# Designing a minibinder against an LprI-like protein

The target was the lysozyme inhibitor LprI-like N-terminal domain-containing protein from Geminocystis.

Target sequence: MKMKESEAIEILNNRLKEVINKINLSLDLEGQNLLKKSQLTWIDYAQAKCELMADKFRGGTHQGLAYGYCFIEEQVNRIKELIAIENDHNNL

Starting binder sequence: SEYDEEIPAIGKAFLDLREDVLEEGDPEIGEALEEFFEVFIEELKEDPEFAEDFLEVAGDHAEEVKEALNA

Backbone model:
């Protein structure tokens, strides 16, 4: 595992946590549990998708790059999706 | 092979995403993409044939990447 690739994913994980924390401020306990479930299933989906997308490069020197980009793109898209949810809740 | 086309296309897609994020101004997302940009440049330095294939499809990103390769 390359240290710089891991650092990018960790930074985006922290950003995800920040957005989730803000959304939780506007949710009751049941809503918070739904968001937690949504995030856990999203993580499983993103990992599985990116393993599949990288699998066509199995055994090659660039398999890690293919996985890393796929997961980073999923993280960026998820952050944008969660921000849209946050905005929707704040505009009630 | 198809790997010669598909991996450079992934590199270009990443640089397109990075450019979009820099324009939007989210500093934490931007920081993460700059960290991965360094990983991408190191991969190009370690594999000059891949670097050549990528630069053929890099489009508007080619000059920035050439500068990074020579830094």
């Amino acid at each position: 595992m390359k240290m710089k690739e891991s650092e990018a994913i960790e930074i985006l994980n922290n950003r995800l946590k920040e957005v989730i924390n803000k959304i939780n401020l506007s949710l009751d306990l049941e809503g918070q549990n739904l968001l937690k479930k949504s995030q856990l299933t999203w993580i499983d989906y993103a990992q599985a998708k990116c393993e599949l997308m990288a699998d066509k490069f199995r055994g090659g020197t660039h398999q890690g790059l293919a996985y890393g980009y796929c997961f980073i793109e999923e993280q960026v898209n998820r952050i944008k999706e969660l921000i849209a949810i946050e905005n929707d809740h704040n505009n009630l | 092979s198809e790997y010669d086309e598909e991996i450079p296309a992934i590199g270009k897609a990443f640089l397109d995403l990075r450019e979009d994020v820099l324009e939007e101004g989210d500093p934490e997302i931007g920081e993460a993409l700059e960290e991965f940009f360094e990983v991408f440049i190191e991969e190009l330095k370690e594999d000059p044939e891949f670097a050549e294939d990528f630069l053929e499809v890099a489009g508007d990103h080619a000059e920035e990447v050439k500068e990074a390769l020579n830094a």

Every structure and every effect on binding described here came from a computational prediction, and none was measured.

## The nonpolar contacts and their edges

The first design combined the binder mutations I29L and F50Y, and it scored below the starting sequence, which remained the working design. I29, on helix 2, had rested against target L12, V76 and I79, while F50, on helix 3, had met target H62 and L65. The variant could not be placed reliably on the target, so it was unclear whether leucine's different branching or tyrosine's added hydroxyl mattered more.

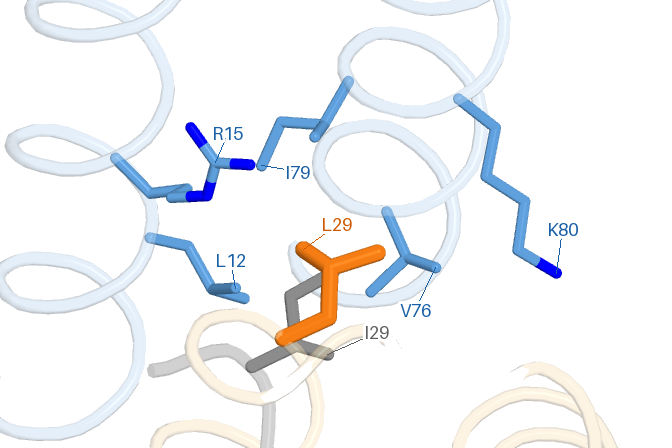
I29L is shown among target L12, R15, V76, I79 and K80, with the old side chain gray, the new one orange and the target's residues blue. In every panel, a dashed line is a polar contact in that particular model; the text counts only contacts that most of the models share.

F14I with V39E was predicted to destabilize the complex greatly and was dropped. Binder F14, on helix 1, had lain against target Y69, and binder V39, on helix 2, against target K4. No dependable arrangement emerged for the variant. Losing a contact between aromatic rings may have been costly, although the new charge at position 39 could also have contributed.

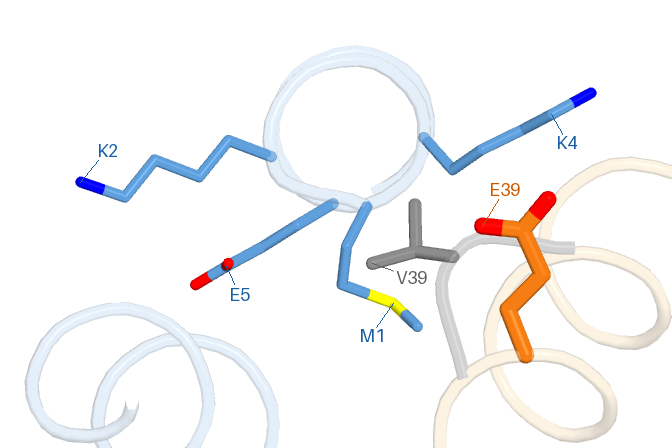
V39E is shown with target M1, K2, K4 and E5.

Y3Q and I7M, both on helix 1, scored above the starting sequence and gave the new working design. Binder Y3 had touched target K56 and F57 and hydrogen-bonded to the K56 backbone, whereas Q3 made no lasting contact. M7 kept the isoleucine's contacts with target F57 and H62 and also reached L65 and A66. Elsewhere, binder E43 settled against target L65. The longer, flexible methionine plausibly filled this largely nonpolar patch well enough to offset the lost tyrosine.

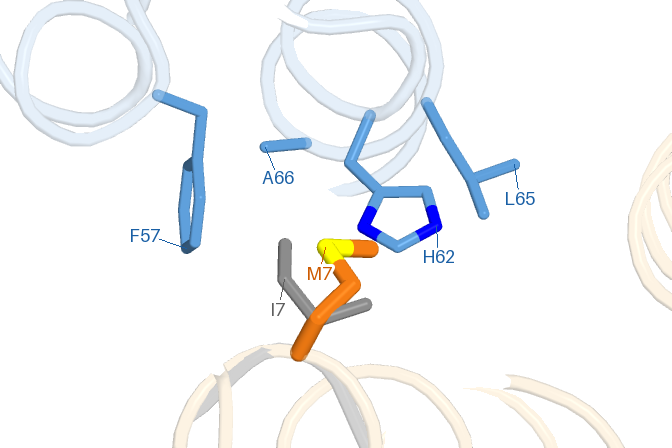
I7M appears beside target F57, H62, L65 and A66.

The calculation strongly disfavored the next pair, I10W and F36N, and neither was kept. Binder I10 had contacted target F57 and Y69, while binder F36 had sat among target E5, L65, G68, Y69 and I72. The new binding geometry was uncertain. Tryptophan may have crowded its site, and the small, polar asparagine was probably a poor substitute for a ring in mostly hydrophobic surroundings.

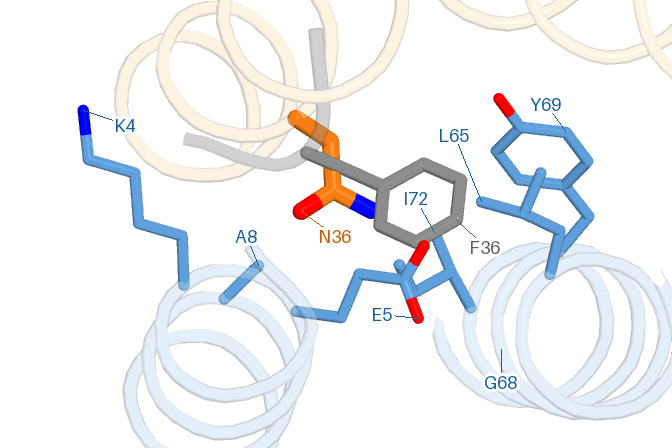
F36N is drawn with target residues including E5, L65, G68, Y69 and I72.

## Around target H62 and Y69

A design carrying F14I and E43F scored far below the working design and was set aside. It altered the binder side chains that had touched target Y69 and L65, respectively, and yielded no trustworthy placement. Both designs containing F14I had now fared badly, which suggested a need for the ring but left the effect of phenylalanine at position 43 unresolved.

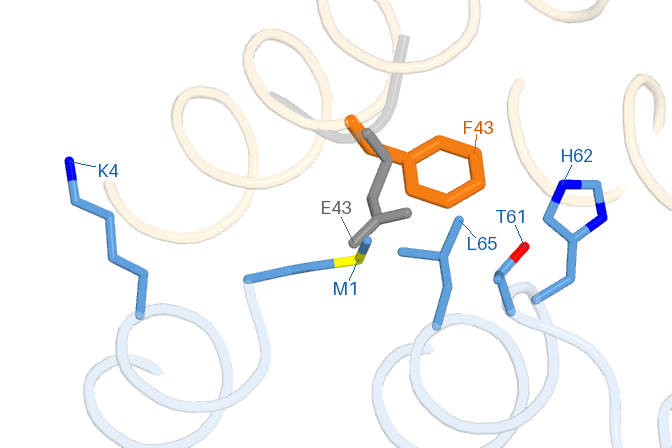
E43F is shown near target M1, K4, T61, H62 and L65.

M7R together with A71S was predicted to be strongly destabilizing, so the working design stood. Binder A71, at the end of the chain, had no regular partner, whereas M7 had lain against target F57, H62, L65 and A66. The variant's contacts could not be established, but introducing a charged arginine into that patch seemed the likelier cause.

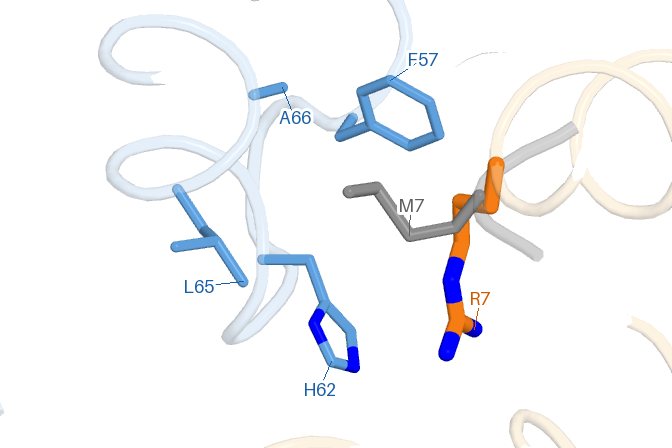
M7R is pictured with target F57, H62, L65 and A66.

E23A and E43H were favored by the calculation, and both entered the working design. Binder position 23 had no stable target contact before or after. On helix 2, E43 had touched only target L65, but H43 lay against T61, H62 and L65 and formed a hydrogen bond to H62. A ring able both to pack and to hydrogen-bond appeared to suit this partly polar surface.

Other contacts shifted as well. Binder L33 gained target I72, binder I29 and F50 lost target V76 and L65, respectively, and binder D47 gave up its own hydrogen bond to target H62.

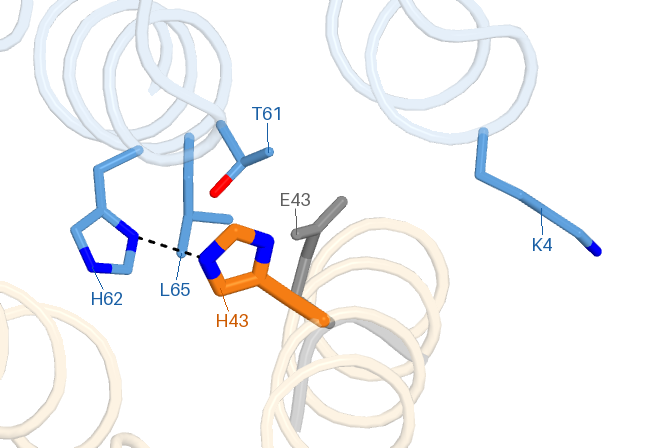
E43H is shown alongside target K4, T61, H62 and L65.

With L17I and D47N, the binder scored far below the new working design, and both mutations were discarded. I17 retained the leucine's contact with target E73 and added Y69. N47 hydrogen-bonded to target T61, where D47 had only grazed H62. However, binder A13, L33 and E35 lost their respective contacts with target Y69, I72 and E7. The beta-branched isoleucine may have disturbed the seating of helix 1, though the contacts did not clearly explain so large a decline.

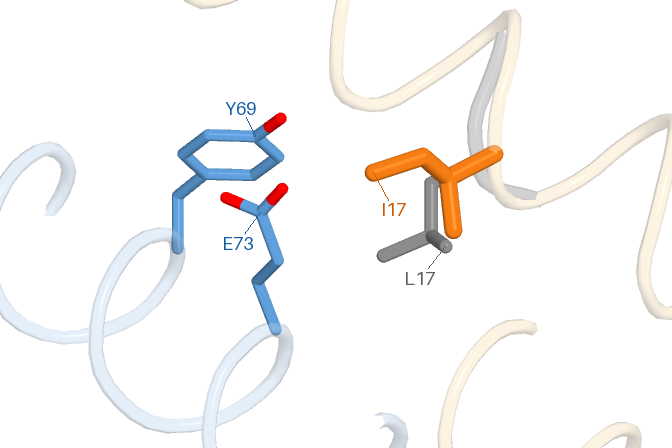
L17I appears with target Y69 and E73.

## The connecting loop and helix 1

D26P paired with E31Q was heavily disfavored and went no further. Binder D26, in the loop between helices 1 and 2, had formed a salt bridge with target R15, and binder E31 had leaned on target I11. The prediction did not settle on a binding mode. Proline could not supply the charge for that bridge and might also have constrained the loop, but its effect was not separated from that of E31Q.

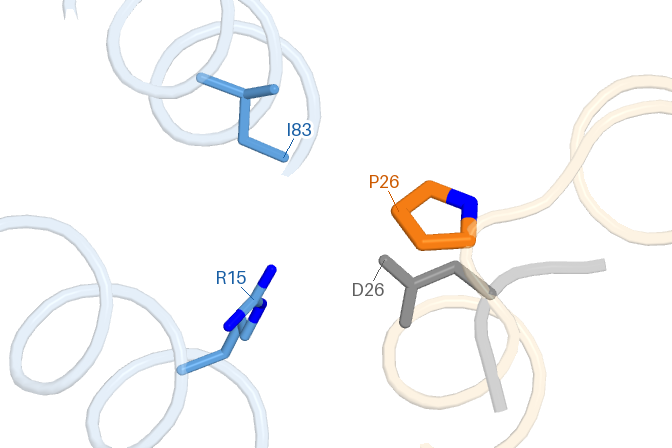
D26P is drawn beside target R15 and I83.

Q3E and P8A were predicted to stabilize the complex and were carried into the working design. Unlike Q3, binder E3 rested against target F57, while binder position 8 still had no persistent contact. Binder D4 gained a hydrogen bond to target H62, and binder E6 gained contact with target F57. In exchange, binder M7, L33 and E35 lost target A66, I72 and E7, respectively. Because proline interrupts helical hydrogen bonding, its removal may have let the start of helix 1 sit better, although the new glutamate could equally have helped.

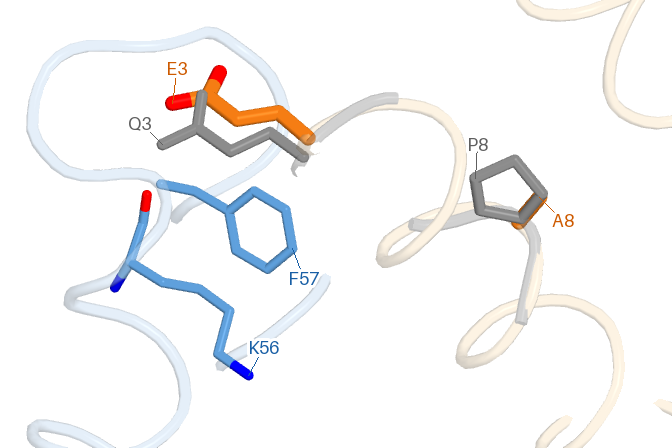
Q3E and P8A are shown with target K56 and F57.

The combination of M7K and F14N scored far below this working design and was rejected. Binder M7 had contacted target F57, H62 and L65, and binder F14 had met target Y69. The variant had no reliable position on the target. Both mutations replaced hydrophobic side chains with ones that are costly to shield from water, a plausible reason for the result.

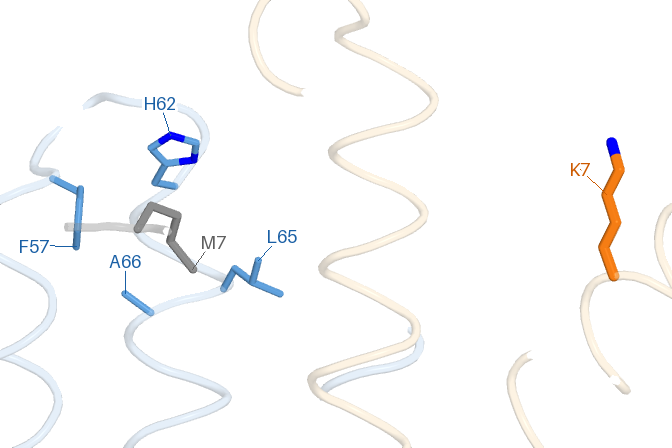
M7K, laid onto the earlier design's pose, is shown with target F57, H62, L65 and A66.

## Helix 2 and the neighboring face of helix 1

K12M and A32L together were predicted to destabilize the complex severely, leaving the working design unchanged. Binder position 12 made no sustained contact in either form, and L32 touched the same target residues as the alanine had: A8, I11 and L12. Around it, binder I29 lost target L12, and binder A13 and L17 lost target Y69, while binder M7 gained target A66 and Y69 and binder L17 gained target V76. This rearrangement suggested that the larger leucine acted as a wedge where alanine had allowed a close approach.

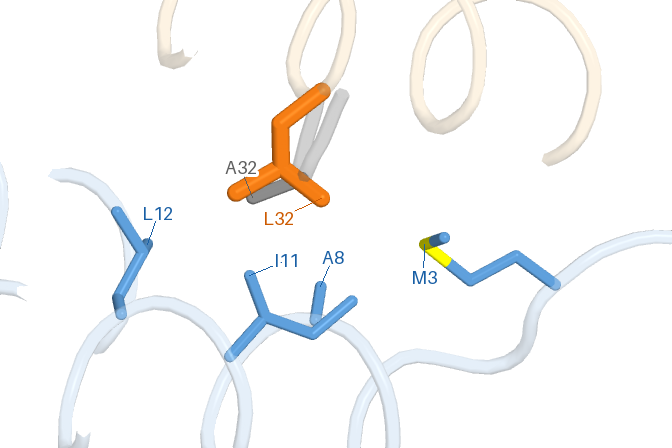
A32L is pictured among target M3, A8, I11 and L12.

Next came E35D with F36M, which scored far below the working design and was not retained. Binder E35 had formed a salt bridge with target K4 and touched target A8. The shorter D35 did neither, yet stayed near the like charge of target E7. M36 kept target E5, Y69 and I72 and added A8, but lost L65 and G68. Binder F40 also parted from target L65, and contacts along helix 1 shifted. Both the glutamate's reach and the phenylalanine's flat ring may have mattered.

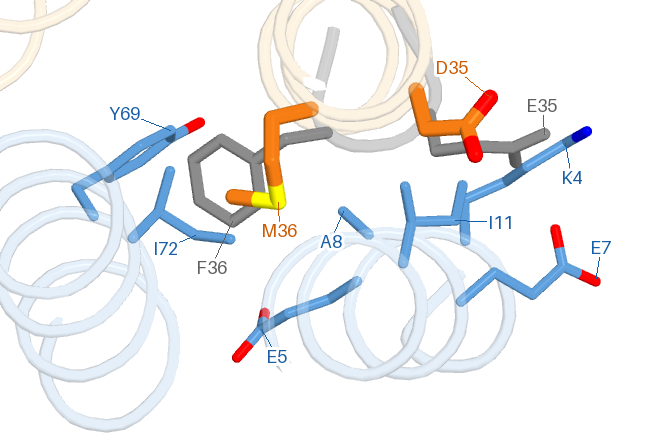
F36M and E35D appear with target K4, E5, E7, A8, I11, Y69 and I72.

M7S combined with A32W was strongly disfavored, and the working design again stayed as it was. No convincing model of this complex was obtained. Serine was probably too short and polar to replace methionine against target F57, H62 and L65. Tryptophan, like leucine before it, may have been too bulky for the space beside target A8, I11 and L12.

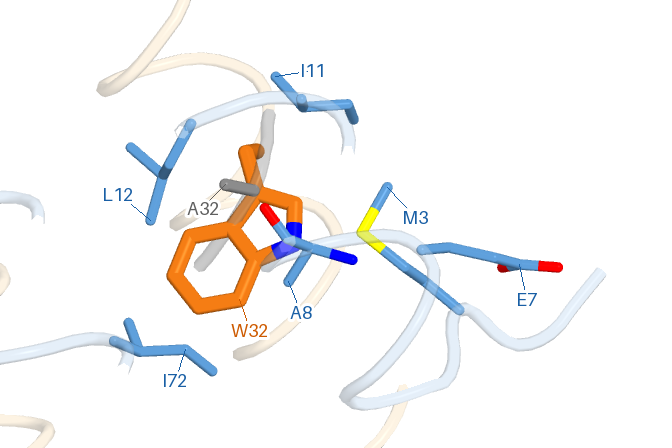
A32W is shown with target M3, E7, A8, I11, L12 and I72.

For F36Y with H43N, the prediction was a large destabilization, and neither mutation was adopted. Y36 preserved the phenylalanine's contacts and added hydrogen bonds to the backbone of target L65 and Y69. N43 kept only target L65, giving up T61 and H62. Binder D4 also lost its hydrogen bond to target H62, and binder L17 lost target Y69. The new hydrogen bonds apparently did not repay the losses around H62, the cost of burying a hydroxyl, or both.

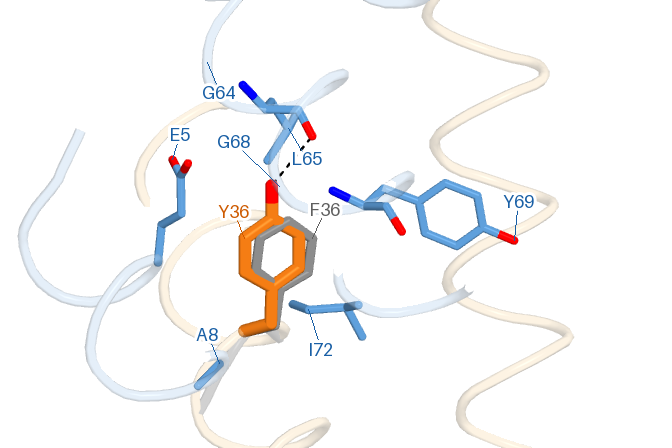
F36Y is drawn with target residues including E5, L65, G68, Y69 and I72.

I10E and H43E gave a design that scored far below the working design and did not replace it. Binder E10 kept target Y69 but traded the isoleucine's contact with F57 for a salt bridge with K56. Restoring glutamate at binder position 43 left only the contact with target L65, and binder A13 and L17 slipped off target Y69, among other shifts. The salt bridge seemed insufficient to compensate for the lost packing and the histidine's hydrogen bond.

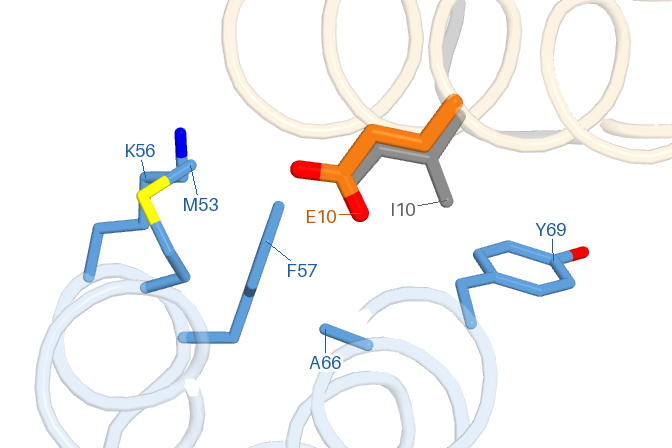
I10E is shown near target M53, K56, F57, A66 and Y69.

## The interface as a whole

The best design was the one produced by Q3E and P8A. It differed from the starting binder by Y3E, I7M, P8A, E23A and E43H, and it scored far above that sequence.

Final binder sequence: SEEDEEMAAIGKAFLDLREDVLAEGDPEIGEALEEFFEVFIEHLKEDPEFAEDFLEVAGDHAEEVKEALNA

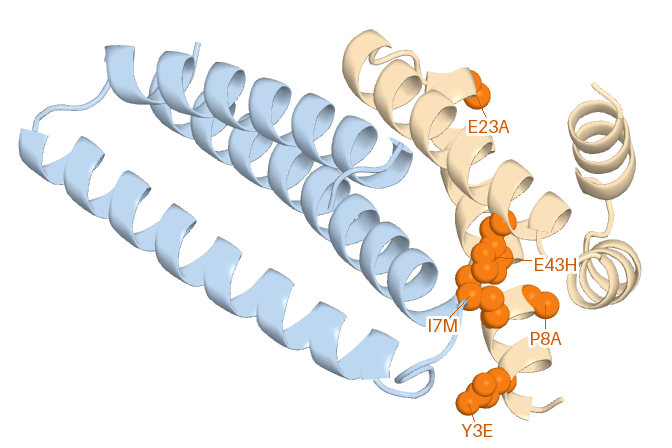
The whole final complex is shown with the target pale blue, the binder pale orange and the side chains that differ from the start as orange spheres.

The predictions favored a binder that laid two helices across the target's nonpolar surface, although mutations always came in pairs and each positional preference was therefore an inference. On helix 1, they favored methionine at 7 against target F57, H62 and L65, isoleucine at 10 against F57 and Y69, phenylalanine at 14 against Y69, and leucine at 17 against Y69 and E73. On helix 2, they favored a small alanine at 32 facing target A8, I11 and L12, phenylalanine at 36 among L65, G68, Y69 and I72, and histidine at 43 hydrogen-bonded to H62. Acidic binder residues bordered this core, with E6 paired to target K56, D26 and E28 to target R15, and E35 and E38 to target K4.

The calculation disfavored designs that put charged or strongly polar side chains at binder positions 7, 10, 14 or 36, added bulk at 10 or 32, removed the rings at 14, 36 or 43, or gave up the salt bridges at 26 or 35. Preserving the close fit of the core appeared to count for more in these predictions than adding an individual hydrogen bond or salt bridge.